# Shaping a nanobody against a DUF2200 protein

The target is a DUF2200 domain-containing protein, possibly just one domain of it. Its site combines helices, rich in lysine, with neighboring loops.

Target: MNTTPKHDEQMAKLTFASVYPHYVTKIEKKGRTKDELHQVIEWLTGFDENKLQELINDKVTFKTFFEKATLNSNAHLIKGVICGYRIEDIQTPLTQQVRYLDKVVDELAKGKKMEKILRSE

Starting nanobody: QGQLVESGGGLVQPGGSLRLSCADAGDGFEFYAMAWYRQAPGKERELVARIDQHGIADYADFVKGRFTISRDNAKSTLYLQMNSLKPEDTAMYYCARIENLFDNSDRDYWGQGTRVTVSA

Predicted starting complex, target first:
């Protein structure tokens, strides 16, 4: 099942700040730390800690969040299924970028080693 | 973790409506994508609808606007509103956490299902 432009429209309305606490709770329940979560997000997006906090405080949408990001050049190595979507098959750019984030957060929560999450060439 | 429990199935005439519910007693309902699957006798389970943790939904092509999936994270409950039911919708309906399906969880995680029968 492929995503549609409507999926990108829906994703564009979500704010990163509305999702971030759920990511924190998800990984902390599995014994991972907020520092590890930030390391993963910063790897994916190119943000530093101060920028990430600014984007949370400003309640930016996912559209703005990924517009300001410098997506890691290895993000395309993030493959597989998340939320019922096969990431490599996603045709809508914003949805794919959000699913990259969802996937690496899920991998952190499932105990995957950091060096495996932070894809290298 | 708790079991997923489906309810709301029944016998209905063509064109009728049913609302299915799925209570998730497990921890962390709000963190996962959820789905409704169905299985008719002699057929494989097939995806009916899915809804991610952000509330974004997708439907199988055969739904054609007749069903609506929704979730209430405060009640840890998944819903499927089924309208304009057809005989070919007759099946056992199951809810699932999508990620557990990919982790090869045992069959008990599917729950027992709820039967929908659409006949004149």
């Amino acid at each position: 099942m492929n995503t549609t432009p409507k999926h990108d429209e829906q994703m564009a309305k979500l704010t990163f700040a509305s999702v971030y606490p759920h990511y924190v709770t998800k990984i902390e329940k599995k014994g991972r730390t907020k520092d590890e979560l930030h390391q993963v997000i910063e790897w994916l997006t190119g943000f530093d800690e101060n920028k990430l906090q600014e984007l949370i405080n400003d309640k930016v949408t996912f559209k703005t969040f990924f517009e300001k990001a410098t997506l890691n050049s290895n993000a395309h190595l993030i493959k597989g299924v998340i939320c019922g979507y096969r990431i490599e098959d996603i045709q809508t750019p914003l949805t794919q970028q959000v699913r990259y984030l969802d996937k690496v957060v899920d991998e952190l929560a499932k105990g995957k080693k950091m060096e495996k999450i932070l894809r290298s060439e | 973790q708790g079991q997923l429990v489906e309810s709301g199935g029944g016998l209905v005439q063509p064109g009728g409506s049913l609302r299915l519910s799925c209570a998730d007693a497990g921890d962390g309902f709000e963190f996962y994508a959820m789905a409704w699957y169905r299985q008719a006798p002699g057929k494989e389970r097939e995806l009916v609808a899915r809804i991610d943790q952000h509330g974004i939904a997708d439907y199988a092509d055969f739904v054609k606007g007749r069903f609506t999936i929704s979730r209430d994270n405060a009640k840890s409950t998944l819903y499927l509103q089924m309208n304009s039911l057809k005989p070919e919708d007759t099946a056992m309906y199951y809810c699932a956490r999508i990620e557990n399906l990919f982790d090869n969880s045992d069959r008990d995680y599917w729950g027992q299902g709820t039967r929908v029968t659409v006949s004149a």

All structures and binding outcomes here are computed predictions, not measurements. Numbering runs sequentially along each chain, without an antibody scheme, and residues belong to the binder unless marked as the target's. Each round mutates the reference, the best design so far, and is compared with it.

## CDR2, CDR1 and the target helices

Problem 1. A57 in CDR2 grazes target H7. Would A57T make predicted binding worse or better?

Solution. Better, and this becomes the reference. The T57 backbone hydrogen-bonds to target Q10, and H54 gains packing against target Y23. A side chain larger than alanine may help seat CDR2.

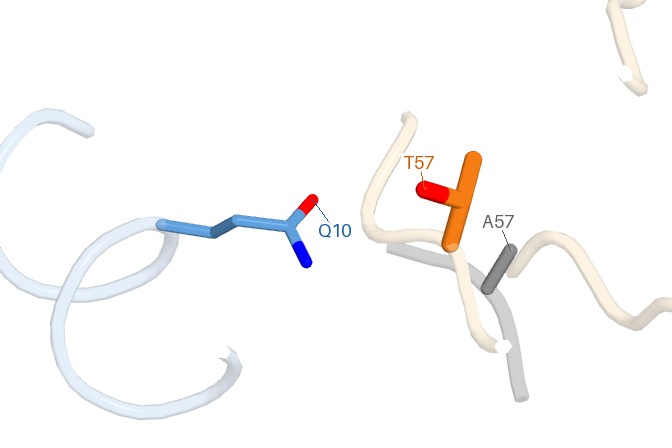
A57T beside target Q10, with the old side chain gray, the new one orange and the target's residues blue. Throughout, dashed lines are the polar contacts of just the one model drawn; some don't hold up in repeat predictions, and the text doesn't count them.

Problem 2. F31 lies against target T25, K26 and K29, and N100 against target I82. Does F31Q+N100V improve modelled attachment?

Solution. No, it weakens it. Q31 keeps only target K26, and V100 has no stable partner. Either loss could be responsible.

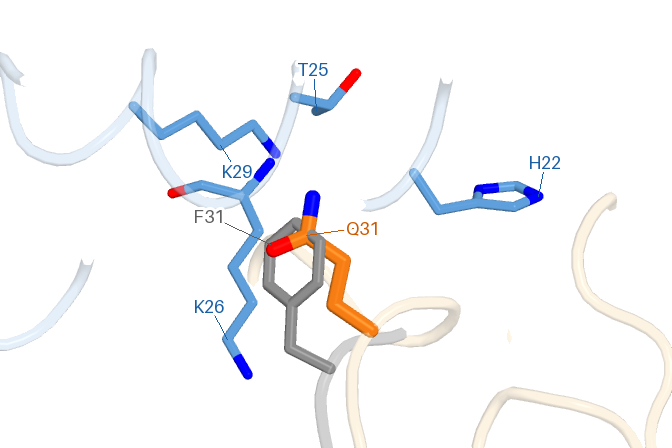
F31Q near target H22, T25, K26 and K29.

Problem 3. H54 contacts target L14, V19 and Y23 and hydrogen-bonds to target D102; F102 meets target K110 and K112. After H54L+F102E, is predicted binding more or less avid?

Solution. Less avid. L54 retains only target L14 and V19, E102 skims target K112, and D58 loses its hydrogen bond to target H7. Leucine's inability to hydrogen-bond and the missing phenyl ring may both matter.

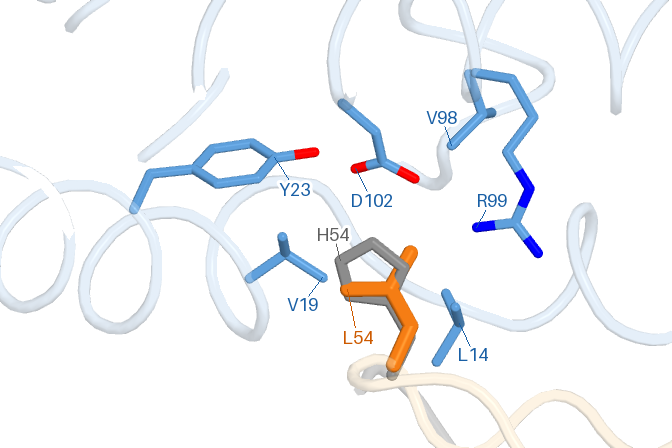
H54L among target L14, V19, Y23 and D102.

Problem 4. F31 covers target T25, K26 and K29; D58 touches target M1 and hydrogen-bonds to target H7 and Y85. Would dropping F31Y+D58Y mean missing a better binder?

Solution. No, predicted binding declines sharply. The complex cannot be placed reliably, so contacts offer no explanation.

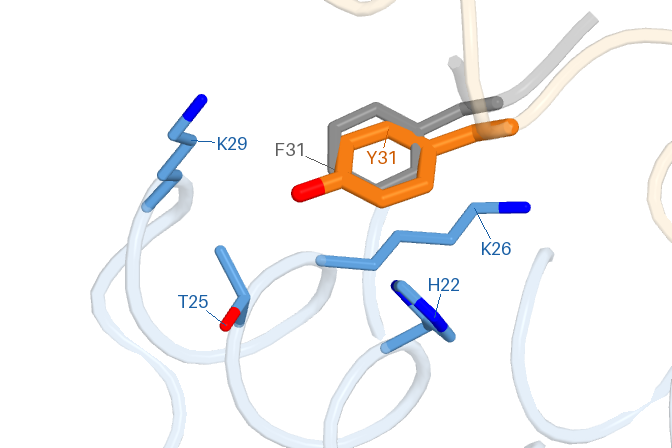
F31Y near target T25, K26 and K29.

Problem 5. F31 rests on the same helix, while Y59 brushes target M1 and S105 brushes target V81. What happens with F31Q+Y59E+S105V?

Solution. Binding is expected to deteriorate. E59 gains a salt bridge to target K6, but Q31 again holds only target K26 and V105 has no lasting contact. Glutamine is a recurring suspect, though not isolated.

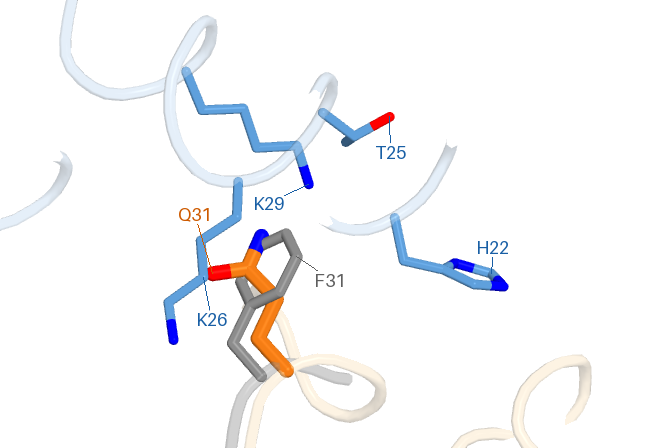
F31Q beside target T25, K26 and K29.

## Around the target's V81–G84 loop

Problem 6. Binder D106 packs against target V81. Does predicted binding rise after D106A?

Solution. No, it stays flat, and the reference stands. A106 loses the contact, while R50 gains a hydrogen bond to target Y85. The aspartate seems dispensable, or its loss is offset.

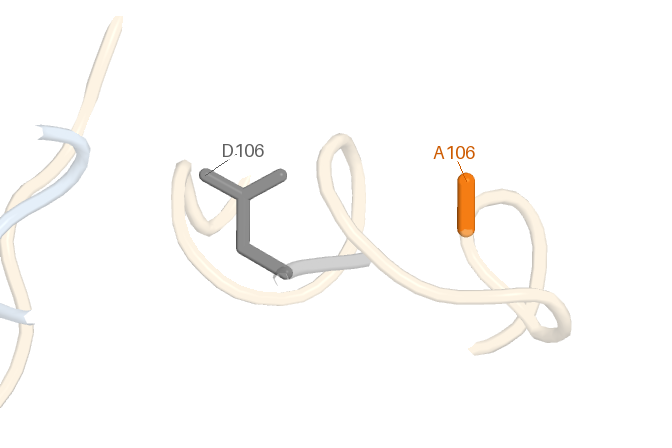
D106A, with the old binder laid onto the new pose and no target residue close enough to draw.

Problem 7. D52 touches target C83 and salt-bridges target R99; N100 meets target I82. Would D52N+N100S make modelled binding worse or better?

Solution. Far worse, with no trustworthy pose. Neutralizing the arginine's partner is a plausible cause, but N100S may contribute.

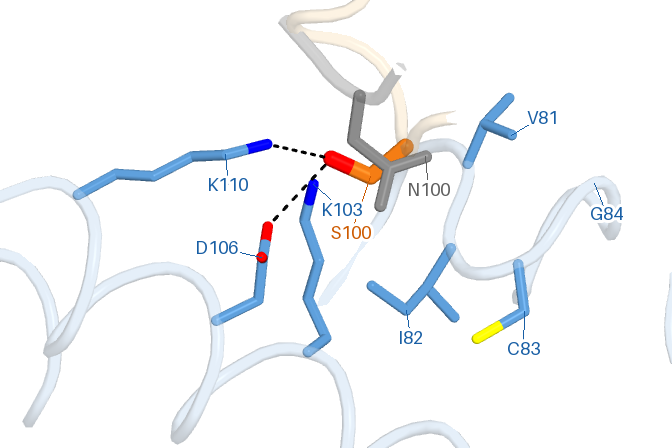
N100S near target I82, C83 and K110.

Problem 8. F31 spans target T25, K26 and K29, and binder D106 meets target V81. Does F31M+D106S improve predicted attachment?

Solution. No, it weakens it greatly. M31 reaches only target K26, and S106 lets go of target V81. Flexible methionine may be a poor substitute for a broad ring, although the mutations' effects cannot be separated.

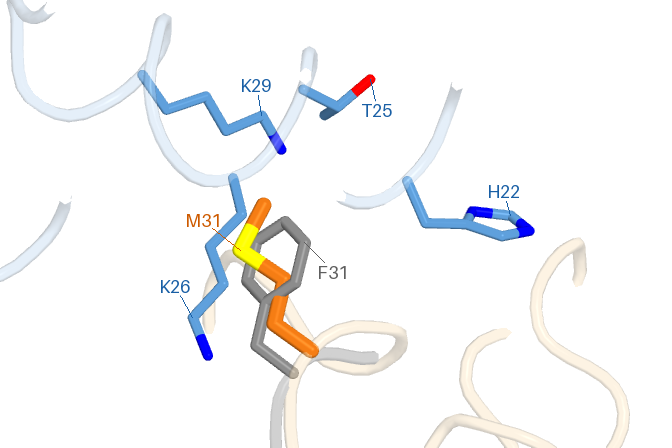
F31M near target T25, K26 and K29.

Problem 9. Q53 lightly touches target C83 and D102, and I98 grazes target G84. After Q53V+I98T, is computed binding more or less avid?

Solution. Much less avid. V53 skims target C83, and T98 skims target C83 and G84. Such small contact changes do not explain the drop.

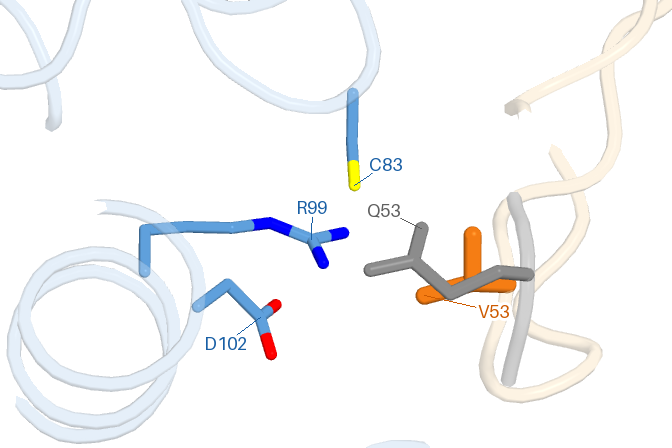
Q53V near target C83, R99 and D102.

## Contacts across the three CDRs

Problem 10. G28 has no stable partner, F102 meets target K110 and K112, and N104 meets target G80. Would dropping G28D+F102Y+N104G mean missing a better binder?

Solution. Yes, it is predicted to bind better and becomes the reference. D28 salt-bridges target K29 and K30, Y102 keeps target K112, and G104 forms a backbone-to-backbone hydrogen bond with target V81. The D27 backbone also bonds to target K29, and R50 packs against target G84. Charge pairing and glycine's flexibility may both help.

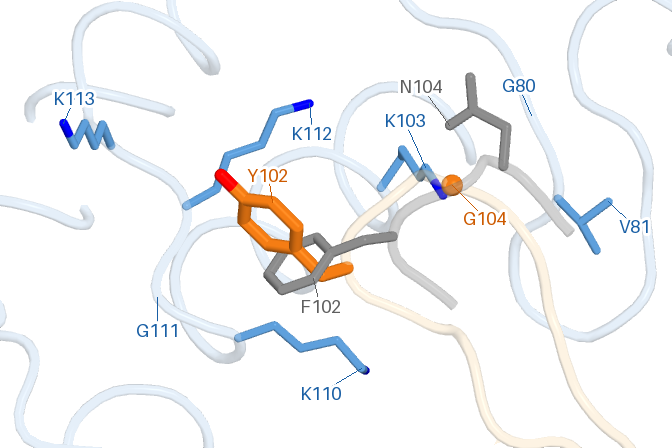
F102Y+N104G near target G80, V81, K110 and K112.

Problem 11. I56 nestles against target H7, Q10 and M11. What happens with I56V?

Solution. Predicted binding stays level, and I56 remains. Valine keeps the same partners, suggesting that a smaller branched side chain suffices.

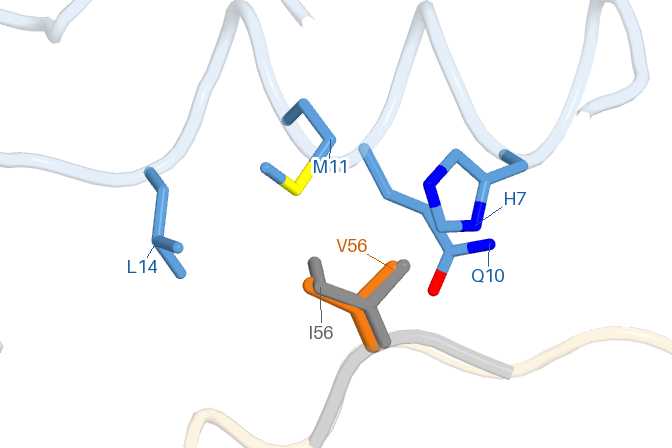
I56V beside target H7, Q10 and M11.

Problem 12. I98 brushes target C83 and G84, and G104 bonds to the backbone of target V81. Does modelled binding rise after I98L+G104S?

Solution. No, it stays flat, so neither is kept. L98 packs against target G84 and L101 against target V81, but S104 loses the backbone bond. D27 loses its bond to target K29, and R50 and D58 lose packing against target G84 and M1, respectively. Gains and losses may cancel.

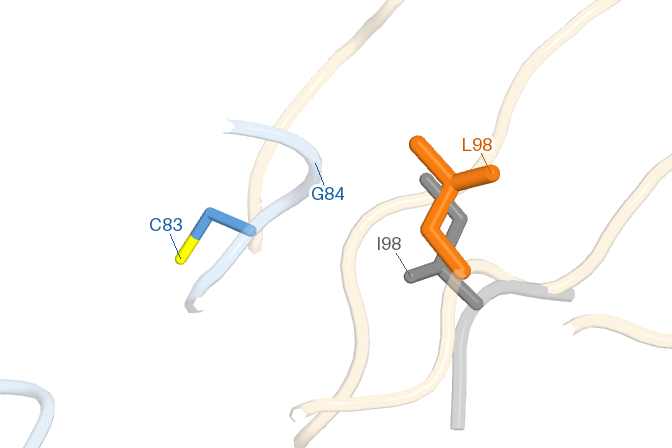
I98L beside target C83 and G84.

Problem 13. R107 and D108 in CDR3 make no persistent target contact. Would R107K+D108T make predicted binding worse or better?

Solution. Better, and both join the reference. Neither new residue engages the target. Y102 gains target K110, while R50 and D58 lose packing against target G84 and M1. The contacts give no clear explanation; an indirect effect on CDR3 shape is possible.

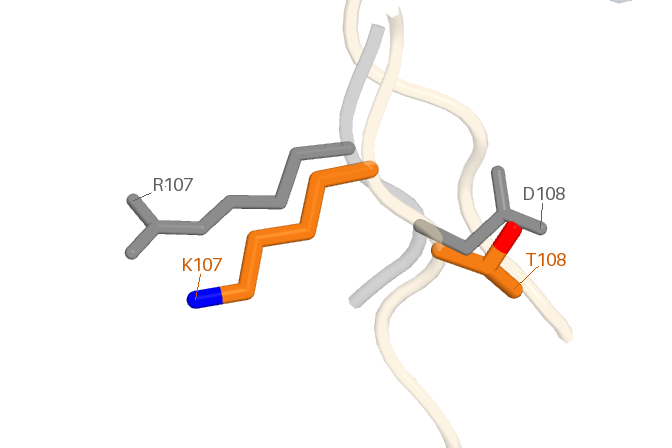
R107K+D108T, with no target residue close enough to draw.

Problem 14. D28 salt-bridges target K29 and K30. Does D28P improve computed attachment?

Solution. No, it weakens it. Proline loses both bridges, although F31 regains target K29. This single mutation supports the value of an acid here, though proline could also distort CDR1.

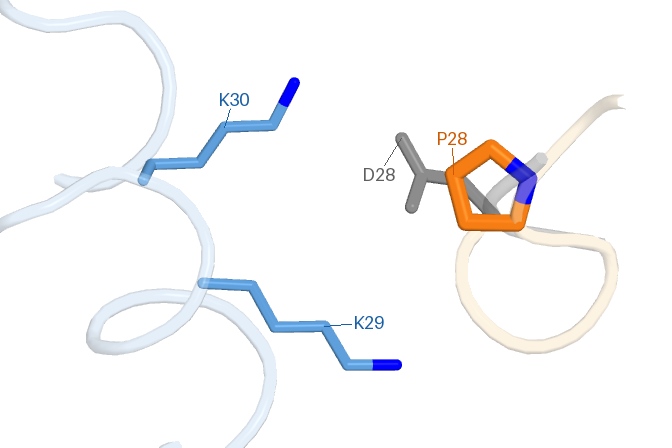
D28P near target K29 and K30.

## The CDR2 face

Problem 15. Q53 skims target C83, R99 and D102, and binder D106 meets target V81. After Q53I+D106A, is predicted binding more or less avid?

Solution. Less avid. I53 packs against target C83 alone, and A106 retains target V81. Since D106A was neutral on an earlier reference, suspicion falls on isoleucine, which, like valine, branches near the backbone.

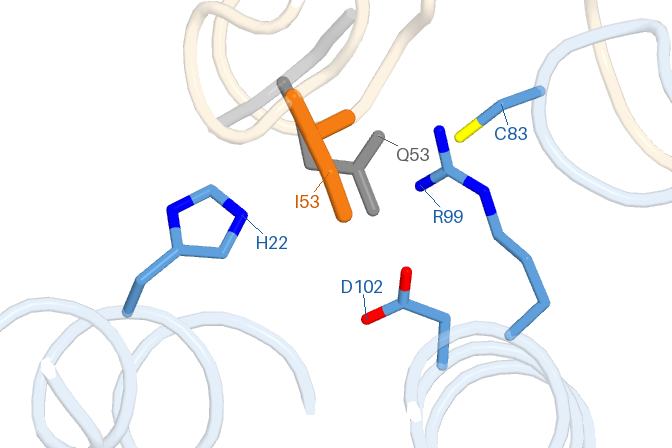
Q53I near target C83, R99 and D102.

Problem 16. I56 contacts target H7, Q10 and M11, I98 grazes target G84, and binder D106 meets target V81. Would dropping I56L+I98K+D106S mean missing a better binder?

Solution. No, modelled binding declines steeply. L56 loses target H7, K98 finds no stable partner, and S106 keeps target V81. Hydrogen bonds from T57 to target Q10 and from N100 to target C83 are lost. Leucine's shape or an unpaired charge may unsettle the interface.

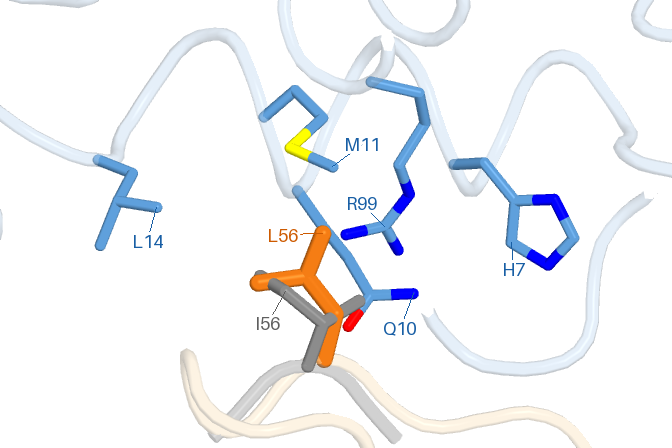
I56L beside target H7, Q10 and M11.

Problem 17. F31 covers target T25 and K26; R50 touches target Y85 and bonds to the target G84 backbone; T57 bonds to target Q10 through backbone and side chain. What happens with F31W+R50K+T57A?

Solution. Binding is expected to deteriorate. W31 adds target K29, K50 keeps arginine's partners, and K50 and D58 reach target M1. However, A57 keeps only its backbone bond, and N100 loses its bond to target C83. The missing hydrogen bonds may outweigh the added packing.

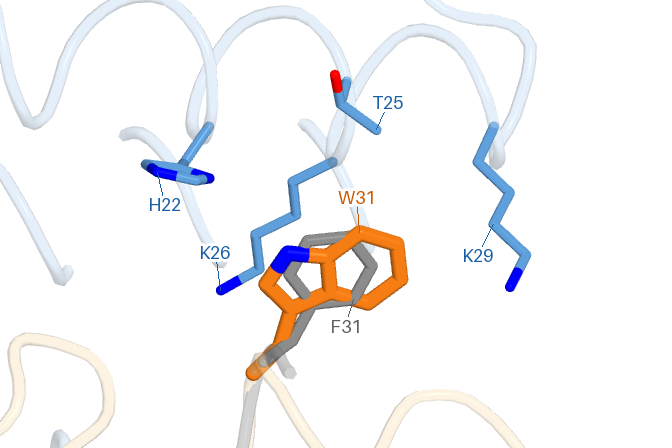
F31W near target T25, K26 and K29.

Problem 18. Q53 brushes target C83, R99 and D102, and T57 hydrogen-bonds to target Q10. Does predicted binding rise after Q53Y+T57Y?

Solution. No, it stays flat, leaving the reference unchanged. Y53 packs against target C83 and D102, Y57 leans on target Q10 while keeping the backbone bond, and F31 regains target K29. Packing may compensate for threonine's lost hydrogen bond.

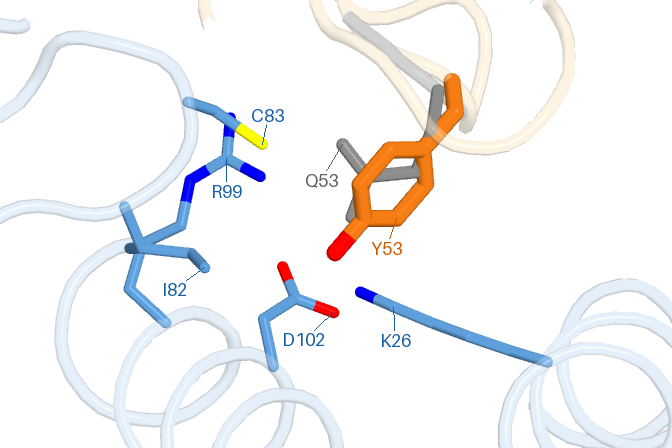
Q53Y near target C83, R99 and D102.

## The whole interface

The best design comes from round 13. It carries G28D+A57T+F102Y+N104G+R107K+D108T and is predicted to bind far better than the start, with a confidently modelled interface.

Final nanobody: QGQLVESGGGLVQPGGSLRLSCADAGDDFEFYAMAWYRQAPGKERELVARIDQHGITDYADFVKGRFTISRDNAKSTLYLQMNSLKPEDTAMYYCARIENLYDGSDKTYWGQGTRVTVSA

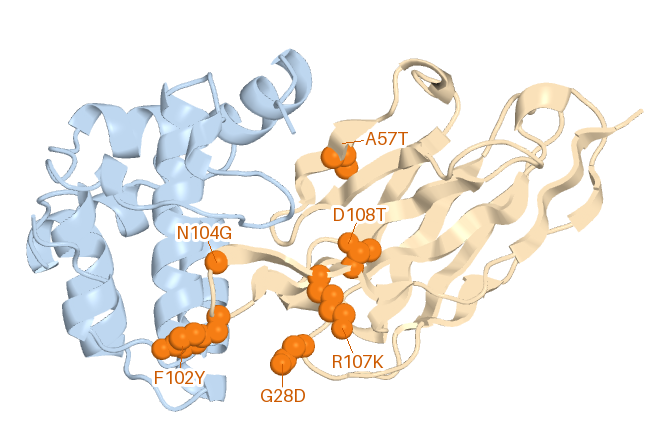
The final complex, with the target pale blue, the binder pale orange and side chains that differ from the start as orange spheres.

In CDR1, the predictions favor an acid at 28 facing target K29 and K30, and phenylalanine at 31 against target T25 and K26. Every F31 replacement fares worse, though always alongside other mutations.

In CDR2, they favor a polar network: R50 with target G84, D52 with target R99, H54 with target D102, T57 with target Q10, and D58 with target H7 and Y85. Isoleucine or valine at 56 supplies packing.

In CDR3, the favored design holds the target loop's backbone through N100 and G104 and rests an aromatic ring at 102 on target K110. K107 and T108 appear to help indirectly, as a pair.

The predictions disfavor proline at 28. Less certainly, because the evidence comes from combined mutations, they argue against removing the acids at 52 and 58, replacing H54 or N100, placing valine or isoleucine at 53, or putting a polar or charged side chain at 98.